# Minibinder design against a Streptomyces DUF4232 protein

The target is a DUF4232 domain-containing protein from Streptomyces antimycoticus.

Target sequence: MDYDGQQTARVVLKNTGTADCTMVGFPGLQLQTAHGDTWDLPRSHAKPKPVRLSEGERVGFDITLLASTHDDDRKFEPNQVVITPPNERRNLLLDWPYGGALLDQSGATHPGTYLGPVSAAE

Starting binder: MFEVEFYFLDPDDGRPLVRARYVETENERGERVLVLEDVEYLDDPDDPAARERARRVFERLLRRAR

Structure prediction before any mutation:
């Protein structure tokens, strides 16, 4: 047991186009601060499975997040996130929807902030 | 083309507590981007403790970084 109080965000992508697509593996996910600092999140050891998305179908993945809770923590304050779906040509750039700061573990071997693989979502 | 939703989940049972929803729009340079449209509590009327946890998560996580 390494961390208490981790939170989970689930990211869901819904295909709103008319063409099918297939996603396999892990997304890329880079957090960015307002000052241009970046953190590419590591992935878990879970095995991904292929997911086919017809119109209206959804795929998802989890982000495990470890928030900063002390004033003297080294903090990473996300402002935007870049998500790269597997098999897609374009990145998705989004404003980070959450406030607060993560514990900055971008150099750690076993960070409390990391990605899960894509899976089908309903 | 995608719609994107972020959910924060209850640490005890994995139930979604808060949803952030994005819509695709066009930025000042004519590029298609995803913009946060809303953040919504996902209340459970049968579980007041879950509602309180969602409220605390939402309040903490909606503070903007300085």

All structures and effects described here are computed predictions, and none has been checked by experiment.

## Design 1

The starting binder is the first template. Its Phe6 sits among target Val11, Ile83, Trp96, Pro97 and Tyr98, its Phe8 meets target Tyr98, and its Leu9 lies along target Thr8 and Arg10. What does F6K+F8V+L9Q do?

Prediction: The calculation strongly disfavors it and finds no reliable pose. Burying lysine in a hydrophobic patch is a plausible cause, though all three replacements remove nonpolar surface.

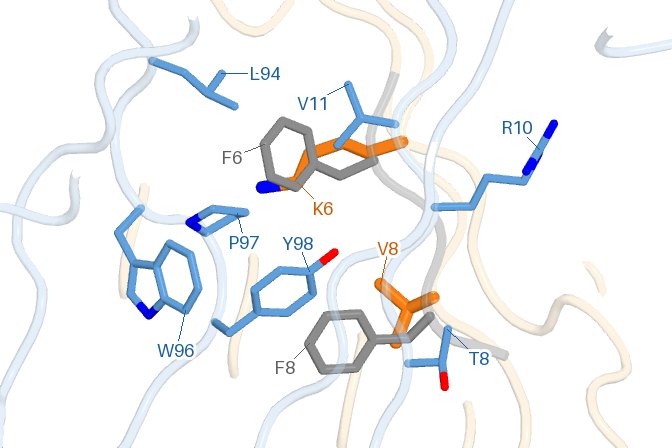
F6K+F8V near target Val11, Trp96 and Tyr98, with old side chains gray, new ones orange and target residues blue. Each close-up shows one of several predicted models, with close polar atoms joined by dashes; the text goes by what most predictions agree on, which may be fewer bonds.

## Design 2

Binder Phe6 and Phe8 share target Tyr98, while Arg60, on the binder's helix, grazes target Gln7, Gly99 and Gly100. How does F6Y+F8I+R60E fare?

Prediction: Predicted affinity is lower. Ile8 keeps target Tyr98 and Glu60 meets target Gly99, but Tyr6 loses target Ile83, Trp96 and Tyr98 while gaining Ala9. Its hydroxyl may suit this nonpolar site poorly.

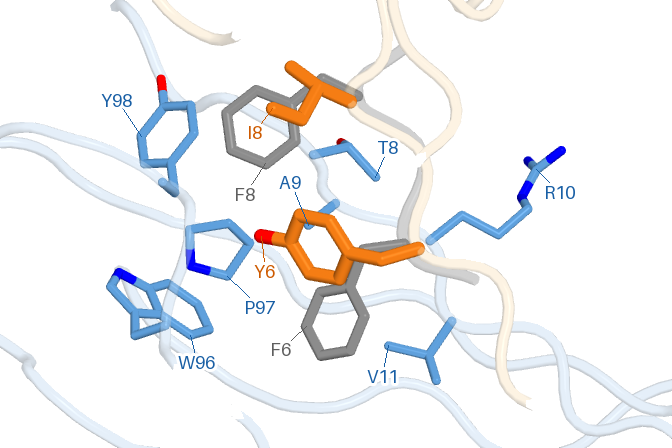
F6Y+F8I beside target Ala9, Val11 and Tyr98.

## Design 3

Binder Phe2 touches target Leu13, Asn15, Met23 and Glu88, binder Phe8 touches target Tyr98, and binder Leu34 rests on target Leu92 and Leu94. What follows from F2W+F8W+L34M?

Prediction: The combination is predicted to boost binding and becomes the template. On the target, Trp2 additionally reaches Lys14, Pro85 and Leu92, Trp8 adds Pro97, and Met34 trades Leu92 for Leu93. The larger rings probably cover more surface, but no single replacement can be credited.

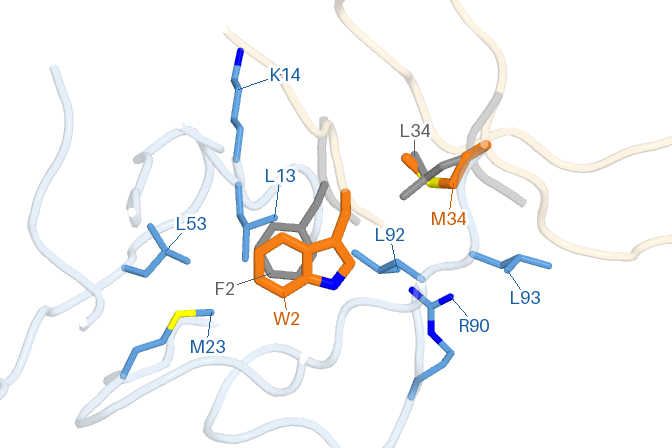
F2W+L34M with target Leu13, Met23, Leu92 and Leu93.

## Design 4

Binder Glu3 pairs with the backbone of target Lys14, binder Phe6 fills the patch around target Val11, and binder Arg63 skims target Gly99. What about E3N+F6L+R63Y?

Prediction: Modelled binding is about the same, so the template stays. Asn3 preserves the backbone pairing, and Tyr63 makes no lasting contact. Leu6 still touches target Val11, Pro97 and Tyr98, suggesting that a nonaromatic hydrophobic residue can serve here.

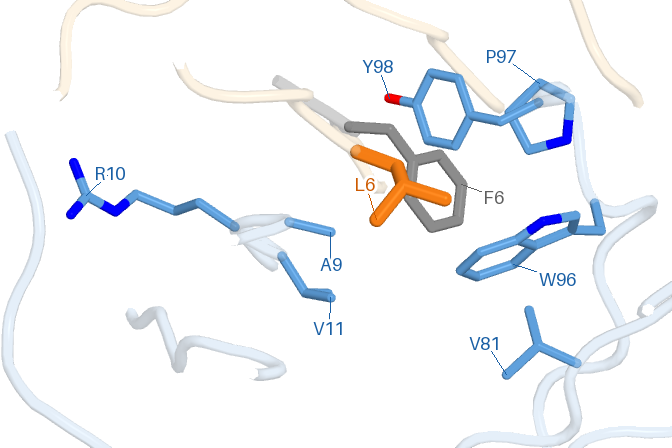
F6L among target Val11, Trp96, Pro97 and Tyr98.

## Design 5

Binder Trp2 covers target Leu13 and Met23, while binder Phe6 and Tyr22 both touch target Leu94. How does W2N+F6I+Y22K compare?

Prediction: The modelled interaction gets much weaker, with no dependable pose. Losing three aromatic rings at once probably strips away too much hydrophobic contact.

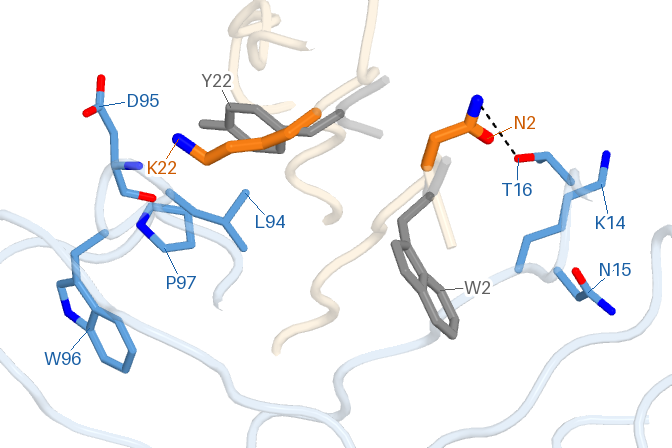
W2N+Y22K near target Lys14, Asn15, Leu94 and Asp95.

## Design 6

Binder Val4 nestles against target Leu13 and Leu94, and binder Leu62 and Arg63 brush the target loop around Gly99. What is the effect of V4K+L62Y+R63K?

Prediction: Predicted affinity is far lower, and the binder cannot be placed with confidence. A charge between two leucines is the likeliest problem, although V4K is not tested alone.

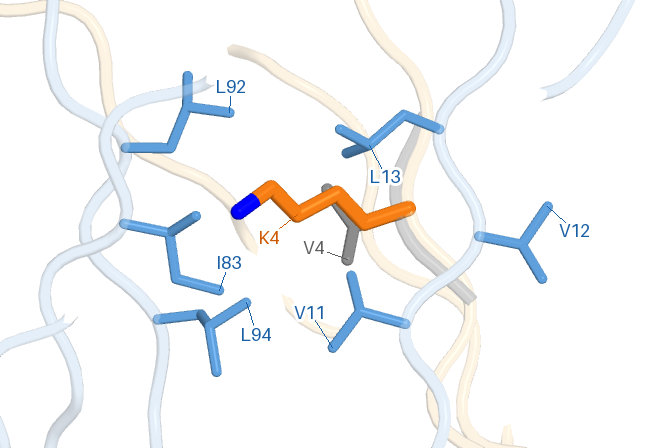
V4K facing target Leu13, Ile83 and Leu94.

## Design 7

Met34, on the binder's third strand, contacts target Leu93 and Leu94. Where does M34V lead?

Prediction: The calculation shows little difference, and the template keeps Met34. Val34 retains only target Leu94, while binder Arg32 gains contact with target Arg90. A smaller nonpolar side chain appears sufficient.

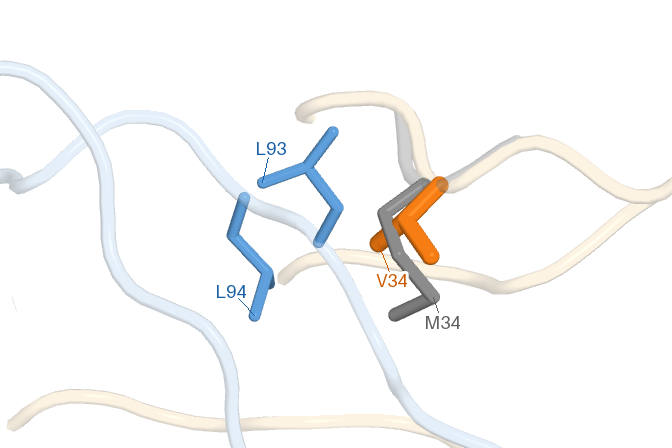
M34V beside target Leu93 and Leu94.

## Design 8

Binder Met1 hydrogen-bonds to target Thr16 through its backbone. What happens with M1F?

Prediction: It is predicted to weaken binding. Phe1 keeps those bonds and adds a backbone bond to target Gly17, so the contacts do not explain the loss.

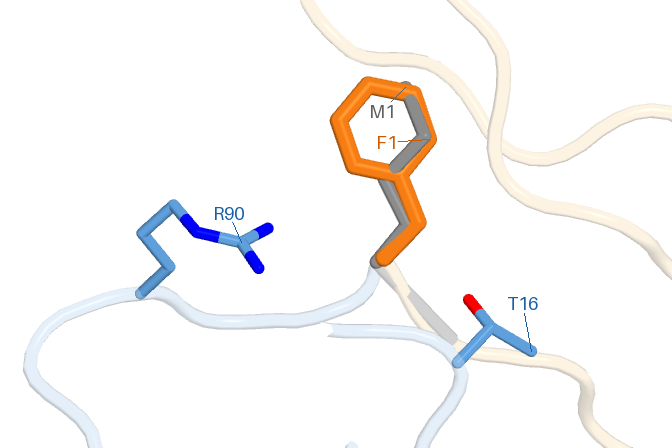
M1F with target Thr16 and Arg90.

## Design 9

Binder Glu3 touches target Lys14 and Thr16, binder Tyr22 touches target Leu94, and binder Arg32 lies near the like charge of target Arg90. How does E3K+Y22F+R32D fare?

Prediction: Predicted affinity is essentially unchanged, and the template stays. Asp32 forms a salt bridge with target Arg90, Phe22 touches target Leu94 and Asp95, and Lys3 keeps its backbone bond to target Lys14 but no longer packs against it. Gains and losses may cancel.

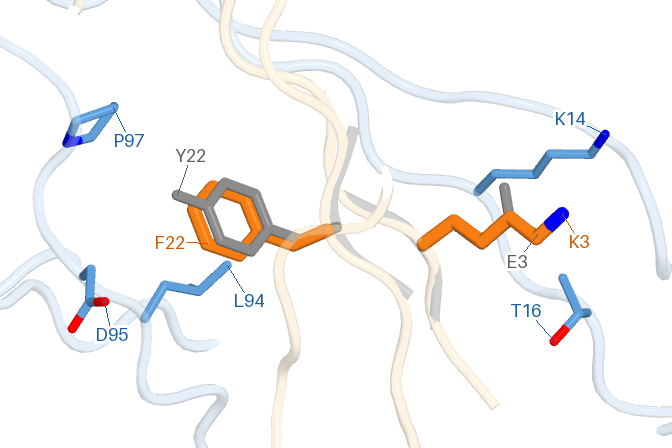
E3K+Y22F near target Lys14, Thr16, Leu94 and Asp95.

## Design 10

Binder Leu62 makes only glancing contact with target Tyr98, Gly99 and Gly100. What does L62H do?

Prediction: The modelled interaction holds level, and the replacement is not carried forward. His62 merely skims target Tyr98 and Gly99, probably too lightly to matter.

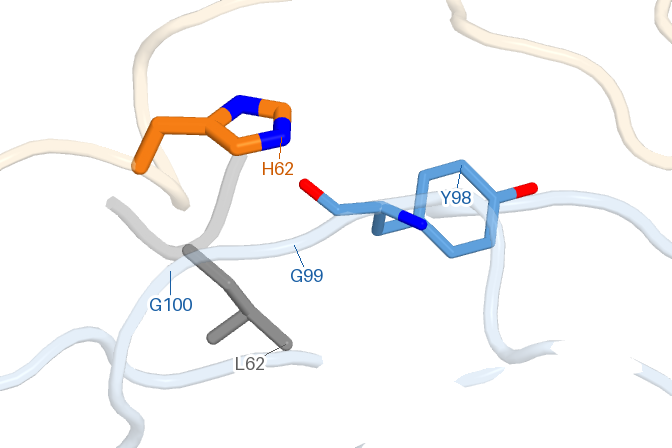
L62H near target Tyr98 and Gly99, with the old binder overlaid on the new pose.

## Design 11

Along the binder's first strand, Trp2 covers target Leu13 and Met23, Phe6 meets target Val11 and Ile83, and Leu9 touches target Thr8 and Arg10. What comes of W2L+F6V+L9Y?

Prediction: It is predicted to diminish binding sharply, and no convincing pose emerges. Shrinking two hydrophobic anchors together may leave both sites underfilled.

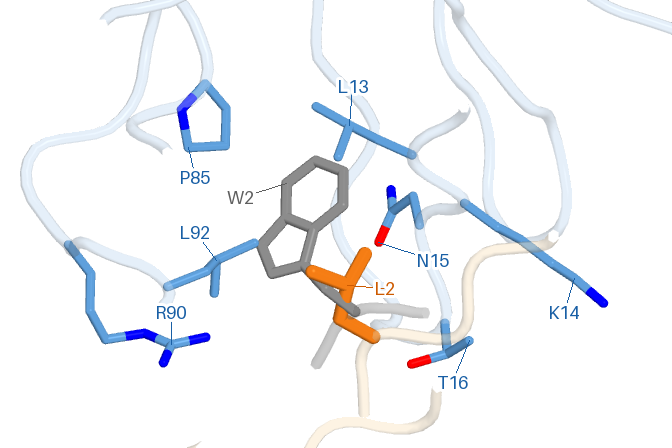
W2L near target Leu13, Pro85 and Leu92, with the variant overlaid on the earlier pose.

## Design 12

Ala50, on the binder's helix, has no consistent contact with the target. How does A50I compare?

Prediction: The calculation favors it, making it the new template. Ile50 also lacks steady target contact, but binder Phe58 now meets target Tyr98. The effect may be indirect, through the seating of the helix.

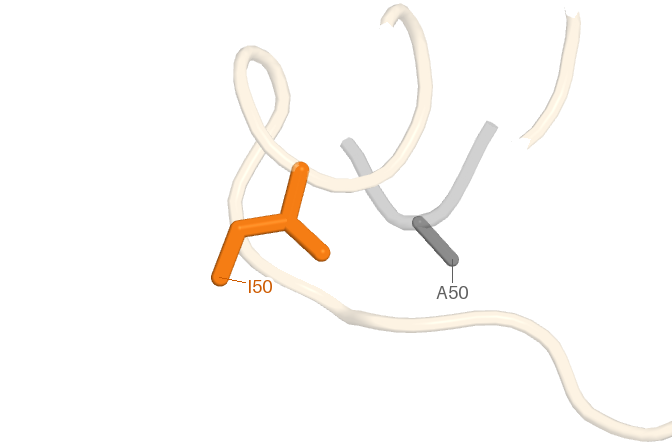
A50I with the old binder overlaid on the new pose and no target residue close enough to draw.

## Design 13

In this template, binder Tyr22 touches target Leu94 and hydrogen-bonds to the backbone of target Asp95. What does Y22F do alone?

Prediction: The modelled interaction gets weaker. Phe22 touches both residues but lacks the bonding hydroxyl, and binder Phe58 loses target Pro97 and Tyr98. The template for design 9 lacked this hydrogen bond, which may explain why Y22F was tolerated there, though its companion replacements could also have compensated.

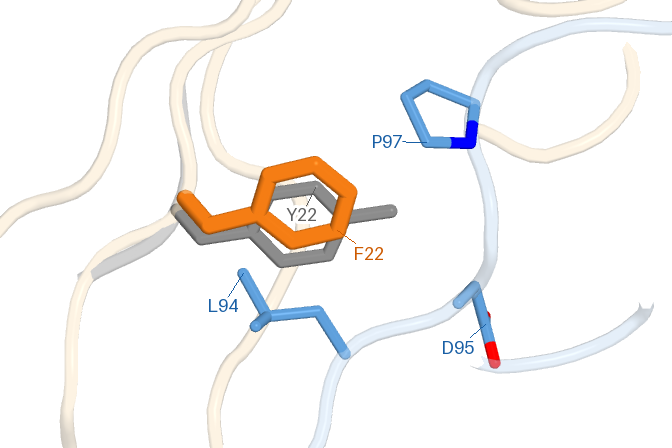
Y22F beside target Leu94, Asp95 and Pro97.

## Design 14

Binder Trp2 spans the site around target Leu13, binder Tyr7 touches target Arg10 and Val12 and hydrogen-bonds to Arg58, and binder Met34 meets target Leu92 and Leu94. What about W2F+Y7L+M34L?

Prediction: The set is disfavored by the calculation. Phe2 keeps only target Leu13, Asn15 and Met23, Leu7 loses target Val12 and Arg58, and binder Glu5 loses its salt bridge to that arginine. Leu34 keeps both partners, so positions 2 and 7 are the likelier causes.

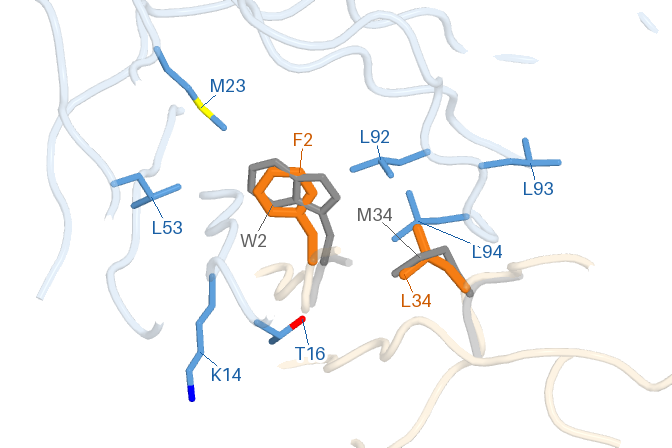
W2F+M34L with target Met23, Leu53, Leu92 and Leu94.

## Design 15

Binder Leu9 lies against target Thr8 and Arg10, binder Arg32 is near target Arg90, and binder Arg53 grazes target Gln7. What follows from L9E+R32G+R53W?

Prediction: Predicted affinity is lower. Trp53 reaches target Tyr98 and Gly99, but binder Phe58 loses target Pro97 and Tyr98. Glu9 gains a backbone bond to target Thr8 yet approaches target Asp62, and Gly32 makes no stable contact. Charge repulsion and disturbed helix packing may both contribute.

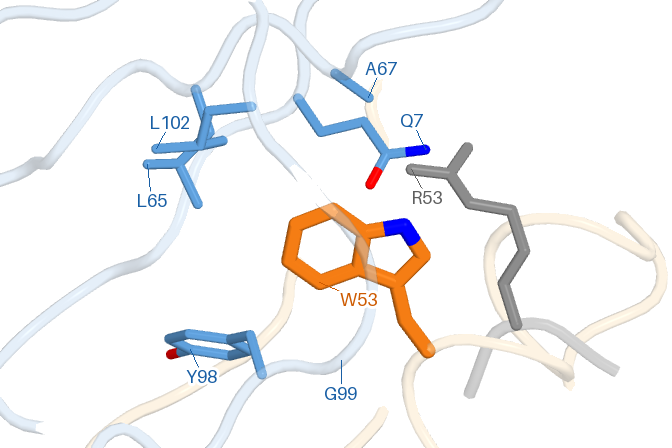
R53W near target Gln7, Tyr98 and Gly99, with the old binder overlaid on the new pose.

## Design 16

Leu61, on the binder's helix, rests against target Asp95 and Pro97. What is the effect of L61I?

Prediction: This replacement is predicted to strengthen binding and joins the template. Ile61 touches only target Pro97. Its branching may fit better, but the contacts alone do not account for the gain.

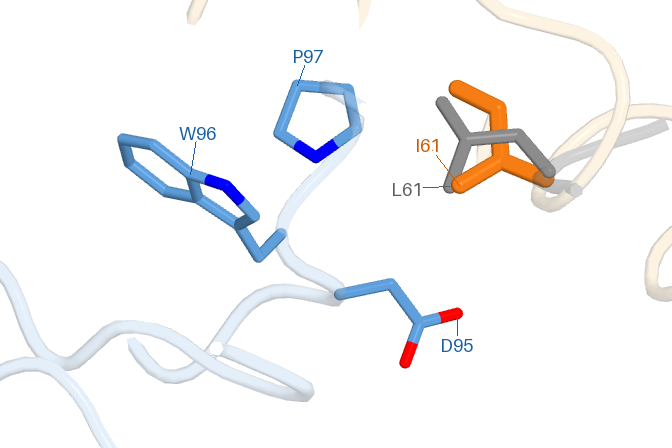
L61I beside target Asp95, Trp96 and Pro97.

## Design 17

Arg56, also on the binder's helix, has no persistent target contact. How does R56L fare?

Prediction: The calculation disfavors it. Leu56 makes no lasting contact either, so the interface offers no clear explanation.

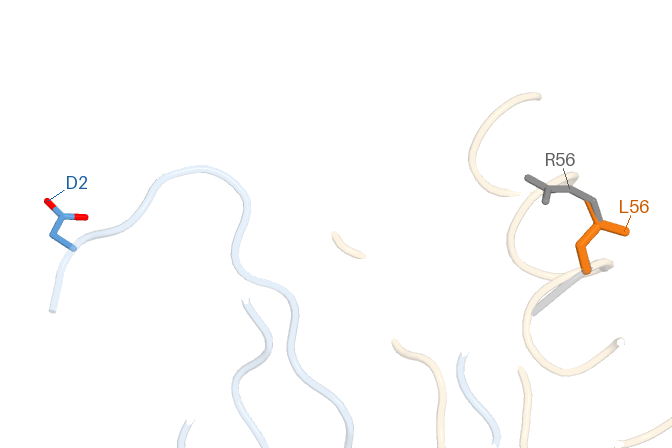
R56L with target Asp2.

## What the predictions favor

The best binder is design 16, which carries F2W+F8W+L34M+A50I+L61I. Its predicted affinity is far higher than that of the starting binder, and its interface is modelled with confidence.

Final binder: MWEVEFYWLDPDDGRPLVRARYVETENERGERVMVLEDVEYLDDPDDPAIRERARRVFERILRRAR

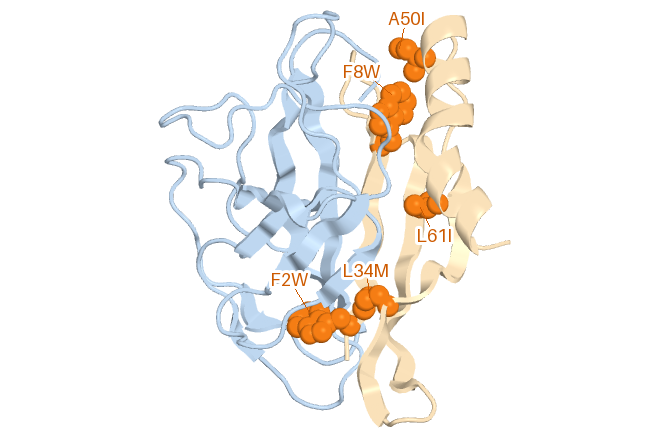
The final complex, with the target pale blue, the binder pale orange and side chains that differ from the start as orange spheres.

The predictions favor a binder strand whose backbone pairs with target Arg10, Val12, Lys14 and Thr16. Its nonpolar side chains carry the interface: a large ring at position 2, valine at 4, phenylalanine or possibly leucine at 6, and an aromatic at 8 against target Tyr98. On the opposite face, binder Glu5 and Tyr7 engage target Arg58.

Elsewhere on the binder, the calculation prefers tyrosine at 22 and a nonpolar residue at 34, both beside target Leu94, and isoleucine at helix positions 50 and 61. It disfavors designs that put charge at 4, 6 or 9, shrink several aromatic anchors together, or pull binder Phe58 away from target Pro97 and Tyr98.